The target was a DUF2846 domain-containing protein from Acidobacteriota, and the binder was a helical minibinder of 94 residues. All structures and binding outcomes described here were computed rather than measured.

Target sequence: MKNTVYRITGFLGLALLATIQDARAQEPVLASIPFQFTAGQMTLPAGEYKVQRMNDDSSALLVRSTDGNEATIVMTFAASVNAPQTQTKLIFHRYGNHYFLAQVWTAGSTRGRALTKSAKEKEQALGARNEKPDRVTIVARLIPPKP

Starting binder: MKEKIKALAELLLWAAVFMDAGKPSDELRREIGKIIFKMEKPNSDDYKKDFEEFKKKYKKDYDKFGFSKKLREQIRKNAILELEEMLKELEEQQ

The site combined a mostly hydrophobic stretch near the target's N-terminus with a strand surface bearing M42, L62, A71, I73 and M75, bordered by the charged R64 and E70. Binder helix 2 lay against the first part, and helices 1 and 4 against the second. Each trial was compared with the parent, the best design up to that point.

## Trial 1: positions 20 and 75

The replacements were D to Y at position 20 and I to L at position 75. Binder D20, in helix 1, had formed a salt bridge with target R64, and I75, in helix 4, had rested on target A71 and I73. Binding was evaluated for the pair, which hurt it in the prediction, so the starting design remained the parent. The variant could not be placed reliably. Tyrosine's bulk or leucine's different branching may have spoiled the fit, but the two were not separated.

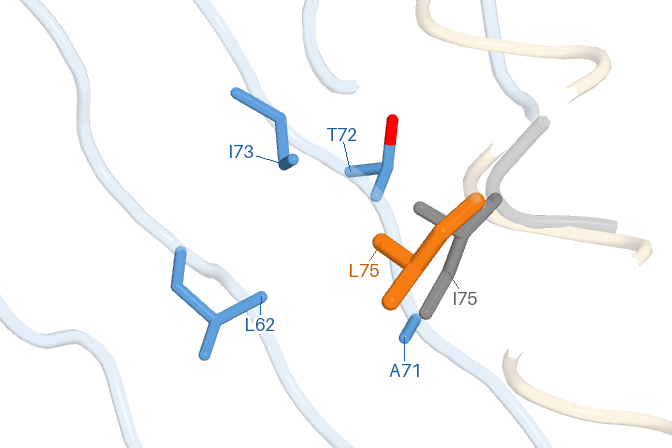
I to L at position 75, with the old side chain gray, the new one orange and target L62, A71, T72 and I73 blue. Only one of the repeated predictions is pictured each time, with dashes for its possible hydrogen bonds; the text follows the consensus of the predictions, so the two can differ.

## Trial 2: position 71

L to F at position 71 enlarged a helix 4 residue that had touched target E70 and A71. Introducing it decreased the binder's predicted affinity, and it was dropped. No dependable pose emerged. The ring may have been too large to sit where leucine had.

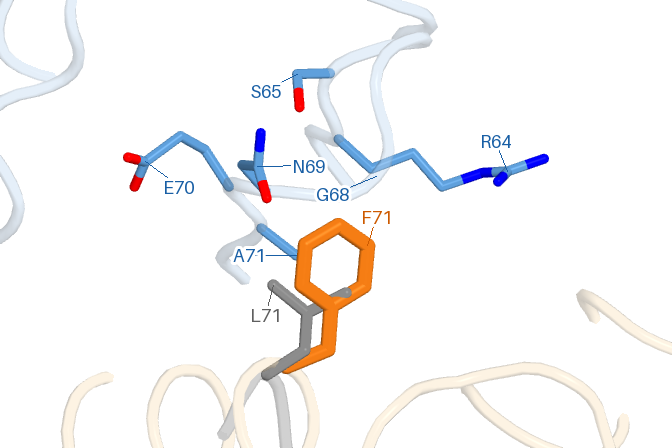
L to F at position 71, with target R64, E70 and A71.

## Trial 3: position 74

Q to F at position 74 replaced a helix 4 glutamine that had leaned on target M42 and hydrogen-bonded to target E70 and the A71 backbone. Its computed effect, relative to the parent, was to reduce binding, so glutamine stayed. The new contacts were uncertain, but phenylalanine probably made a poor neighbour for the acidic E70.

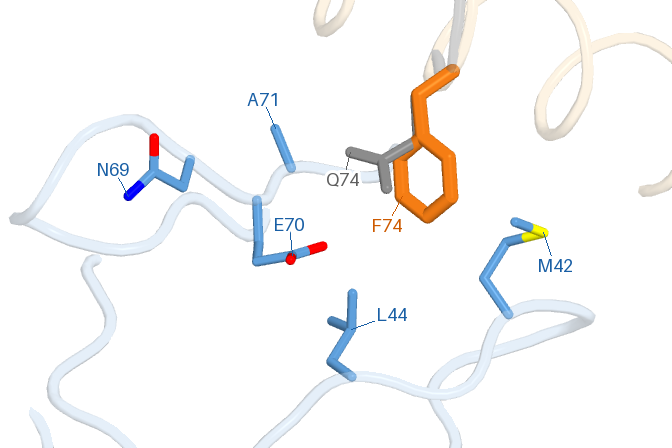
Q to F at position 74, with target M42, E70 and A71.

## Trial 4: positions 71 and 74

L to A at position 71 came with Q to K at position 74. Both old residues had contacted target E70 and A71, and the glutamine also M42. The pair weakened modelled binding and was not kept. Without a trustworthy pose, the cause stayed open. Lysine could in principle have paired with E70, while alanine may have given up useful packing.

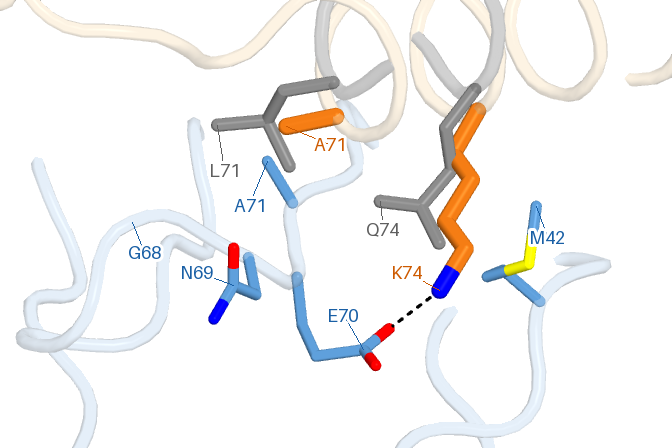
L to A at position 71 and Q to K at position 74, with target M42, E70 and A71.

## Trial 5: positions 5 and 42

This trial joined I to M at position 5 with P to S at position 42. Binder I5, in helix 1, had no consistent target contact, while the loop residue P42 had touched target Y6. With both engineered in, the binder was predicted to be a looser partner, and the parent stood. Its placement was unresolved. Serine may have loosened the loop, or methionine may have disturbed the binder's own packing.

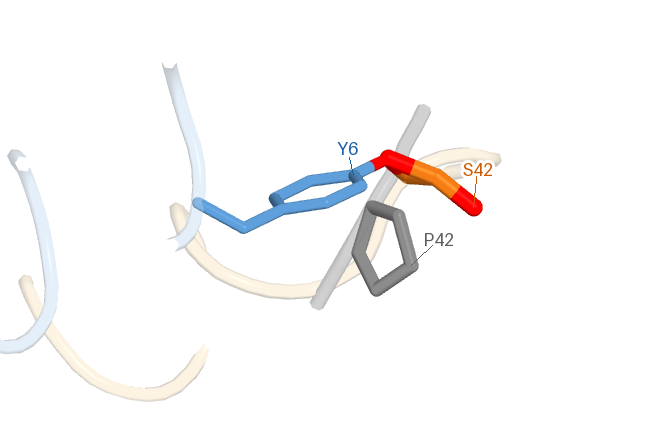
P to S at position 42, with target Y6.

## Trial 6: position 74

Q to W at position 74 put a large aromatic group where glutamine had met target M42, E70 and A71. The predicted binding outlook was negative, and the replacement was discarded. No reliable complex was obtained. As with phenylalanine, a rigid ring seemed a poor substitute for a flexible polar side chain.

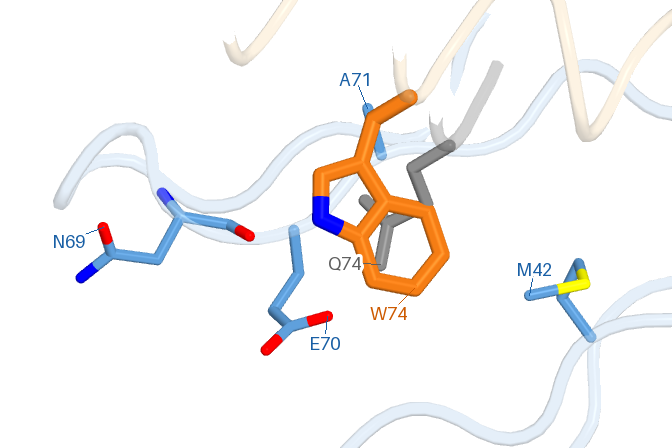
Q to W at position 74, with target M42, N69, E70 and A71.

## Trial 7: position 8

L to F at position 8 altered a helix 1 residue with no lasting hold on the target. When binding was evaluated computationally, the replacement hurt it, so leucine was retained. The pose was uncertain, and contacts did not explain the result. The ring might have crowded the binder's own helices.

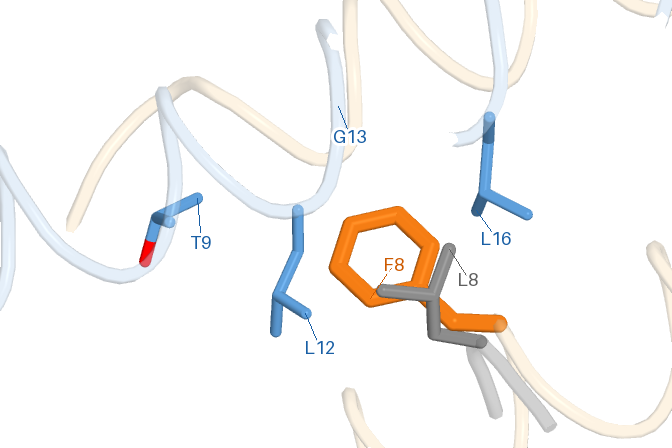
L to F at position 8, with target T9, L12, G13 and L16.

## Trial 8: position 12

L to D at position 12 put a charge in helix 1, where leucine had only grazed target M54 and I73. Introducing it lowered the expected affinity, leaving the parent unchanged. The variant had no well-defined pose. Aspartate may have been costly to bury, or leucine's nonpolar bulk may simply have been missed.

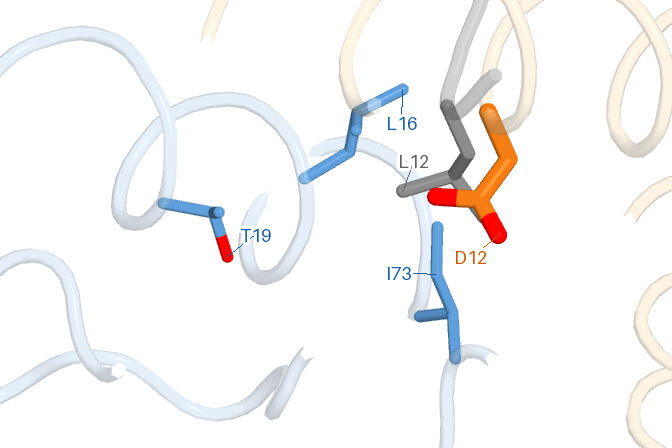
L to D at position 12, with target L16, T19 and I73.

## Trial 9: position 29

R to I at position 29 removed a helix 2 arginine that had lain along target I20 and Q21 and hydrogen-bonded to the I20 backbone. What this did to predicted binding was reduce it, so arginine stayed. New contacts could not be assigned. Isoleucine presumably lacked the reach and polar tip suited to this target loop.

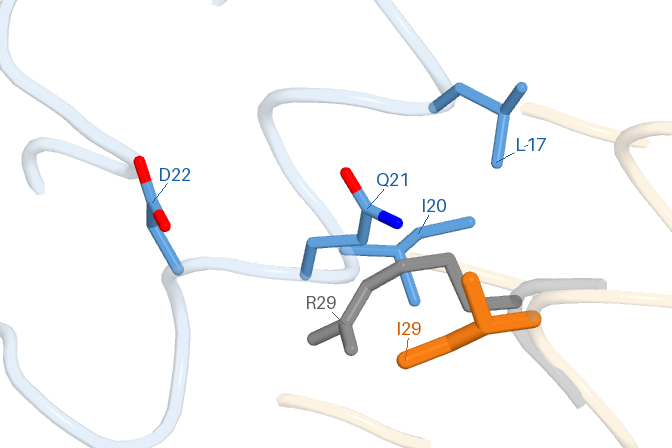
R to I at position 29, with target I20, Q21 and D22.

## Trial 10: position 67

F to N at position 67 changed a binder loop residue whose ring had rested against target L62 and R64. The replacement weakened computed binding and was set aside. No settled pose was found, but a small polar amide probably could not supply the ring's hydrophobic cover.

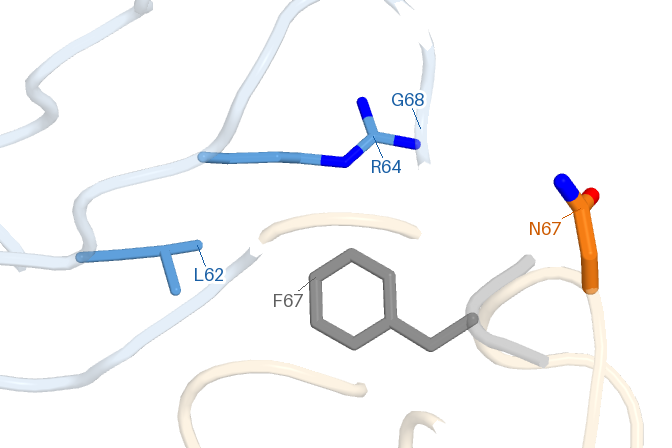
F to N at position 67, laid onto the parent's pose, with target L62, R64 and G68.

## Trial 11: positions 71 and 87

L to F at position 71 was combined with L to Q at position 87, both in helix 4. The first leucine had touched target E70 and A71, and the second had just brushed target I8. Built this way, the binder was modelled as a looser partner, and neither replacement was kept. Its pose was unreliable. The phenylalanine had been unfavorable alone, so little could be concluded about the glutamine.

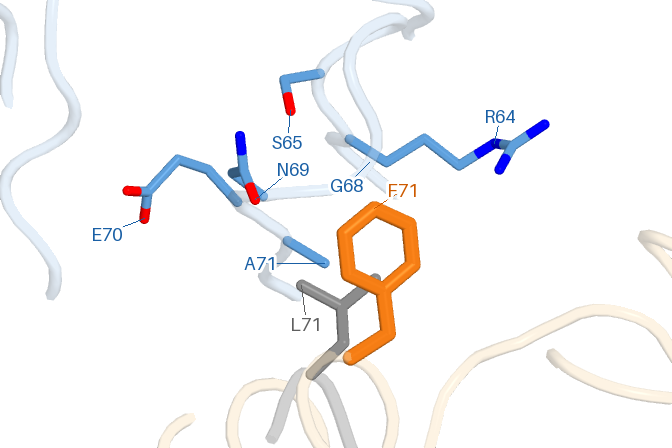
L to F at position 71, with target R64, E70 and A71.

## Trial 12: position 82

E to L at position 82 replaced a helix 4 glutamate that had contacted target Q41 and M75 and hydrogen-bonded to the M75 backbone. The computed outlook for binding was negative, and the parent was retained. The variant could not be positioned with confidence. Leucine's side chain, unable to hydrogen-bond, may have left the target backbone without a partner.

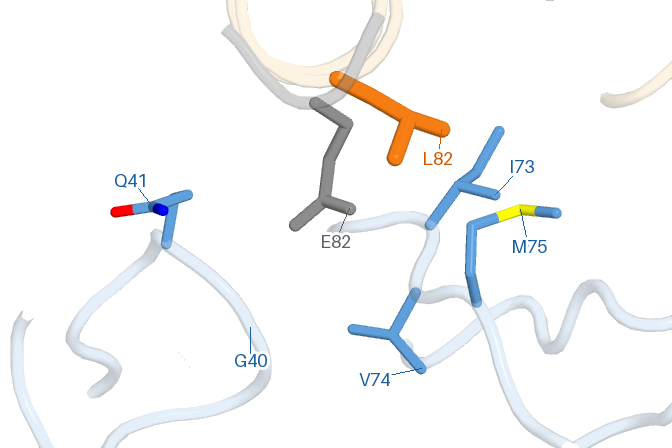
E to L at position 82, with target Q41, I73 and M75.

## Trial 13: position 12

L to A at position 12 shortened the leucine that had lightly touched target M54 and I73. On evaluation, the replacement was predicted to hurt binding, and it was dropped. No clear pose resulted. Since alanine and aspartate both lost ground, leucine's bulk probably mattered, perhaps in supporting the binder's fold.

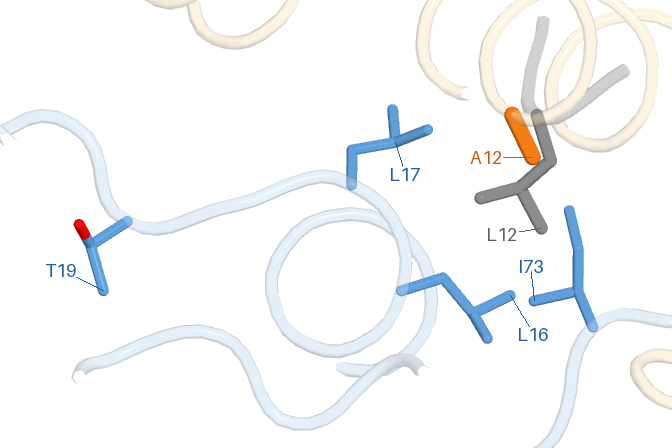
L to A at position 12, with target L16, L17, T19 and I73.

## Trial 14: position 82

E to Q at position 82 swapped an acid for an amide of similar size, where glutamate had touched target Q41 and M75 and bonded to the M75 backbone. Introducing it increased predicted affinity, and the variant became the parent.

Binder Q82 sat against target M75 and hydrogen-bonded to the backbones of both I73 and M75. An amide's ability to both donate and accept hydrogen bonds probably suited this strand better than glutamate or leucine had. Elsewhere, binder A16 gained contact with target I73 and binder E85 a hydrogen bond to target Q41, while binder R29 lost its bond to the target I20 backbone.

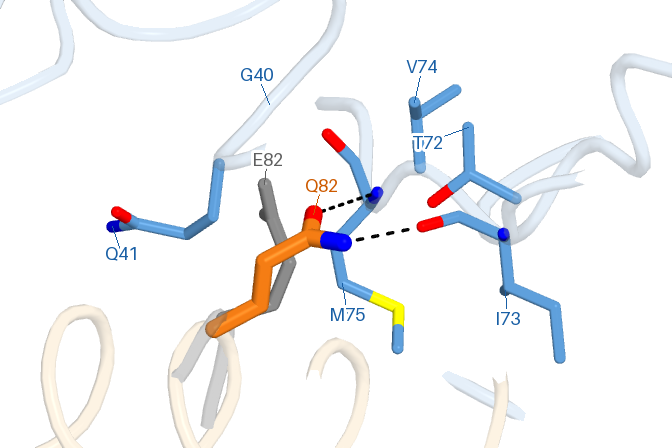
E to Q at position 82, with target Q41, I73, V74 and M75.

## Trial 15: position 87

L to F at position 87 enlarged a residue that, in the parent carrying Q82, had pressed against target I8. Its effect was to improve modelled binding, and it was carried forward with Q82. The ring made only glancing contact with target T9, so the contacts did not explain the gain. It may have filled nonpolar space near the end of helix 4.

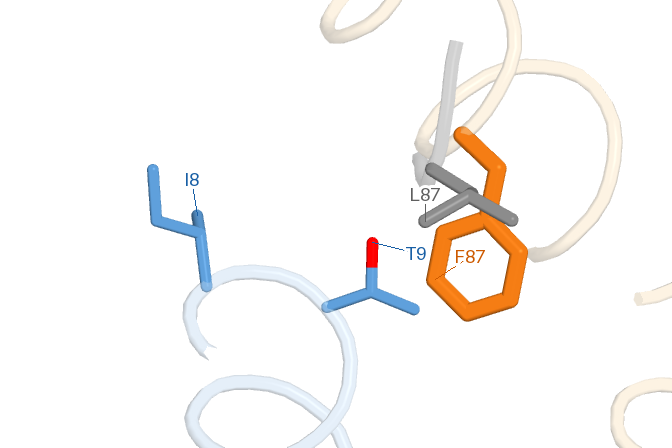
L to F at position 87, with target I8 and T9.

## Trial 16: positions 20 and 74

D to A at position 20 came with Q to R at position 74. In the parent, binder D20 had lain against target R64 and formed a salt bridge with it, while binder Q74 had touched target M42. With both engineered in, the binder was predicted to be a far tighter partner, and both were kept.

Binder A20 still touched target R64, without the salt bridge. Binder R74 kept the M42 contact and formed a salt bridge with target E70. Binder L83 also gained contact with target M75, and binder F67 lost contact with target L62. The new charge pair was a plausible contributor, but neither replacement was tried alone, so neither could be credited.

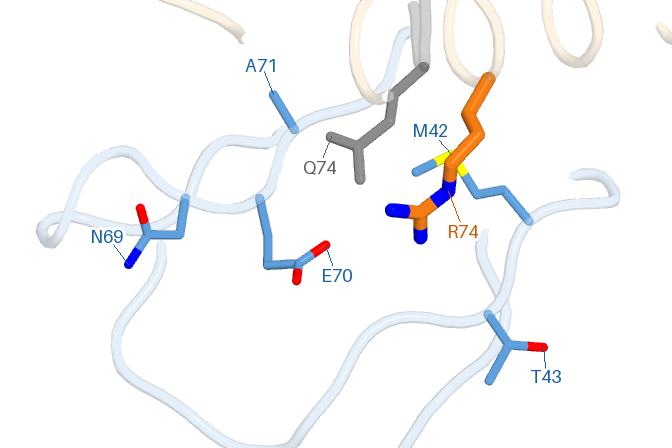
Q to R at position 74, with target M42, E70 and A71.

## The resulting design

The best design was that of trial 16, which ranked far above the start in predicted binding. It carried D to A at position 20, Q to R at position 74, E to Q at position 82 and L to F at position 87.

Final binder: MKEKIKALAELLLWAAVFMAAGKPSDELRREIGKIIFKMEKPNSDDYKKDFEEFKKKYKKDYDKFGFSKKLRERIRKNAILQLEEMFKELEEQQ

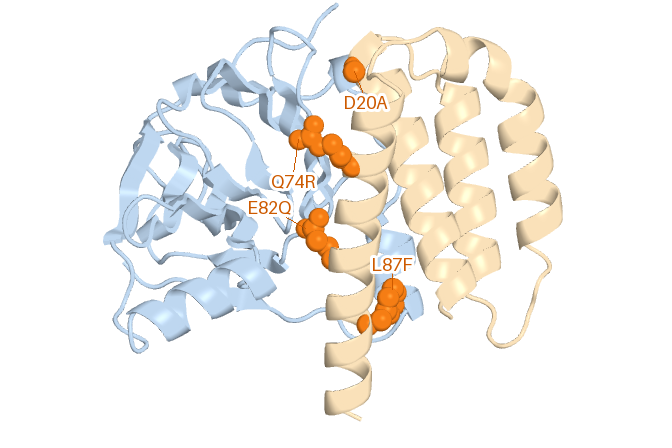
The whole final complex, with the target pale blue, the binder pale orange and the side chains that differ from the start as orange spheres.

The predictions favored a binder whose helix 4 matched the target's strands with both polar and nonpolar groups. Position 82 did best with an amide facing the target I73 and M75 backbone. Position 74 did best with arginine beside target E70, in combination with alanine at position 20. Binder L71 and I75 supplied aliphatic packing, and phenylalanine was preferred at position 87, where it met target L14 in the final model. Binder N78, hydrogen-bonded to target A39, Q41 and T72, and binder M86, against target M75 and F77, also carried the interface but were never varied.

Outside that helix, the predictions favored keeping leucines at binder positions 8 and 12, the aromatic ring at 67, and arginine at 29, which ended in a salt bridge with target D22. They disfavored aromatic rings at 8, 71 and 74, small or acidic residues at 12, a small polar residue at 67, and aliphatic side chains in place of the polar ones at 29 and 82.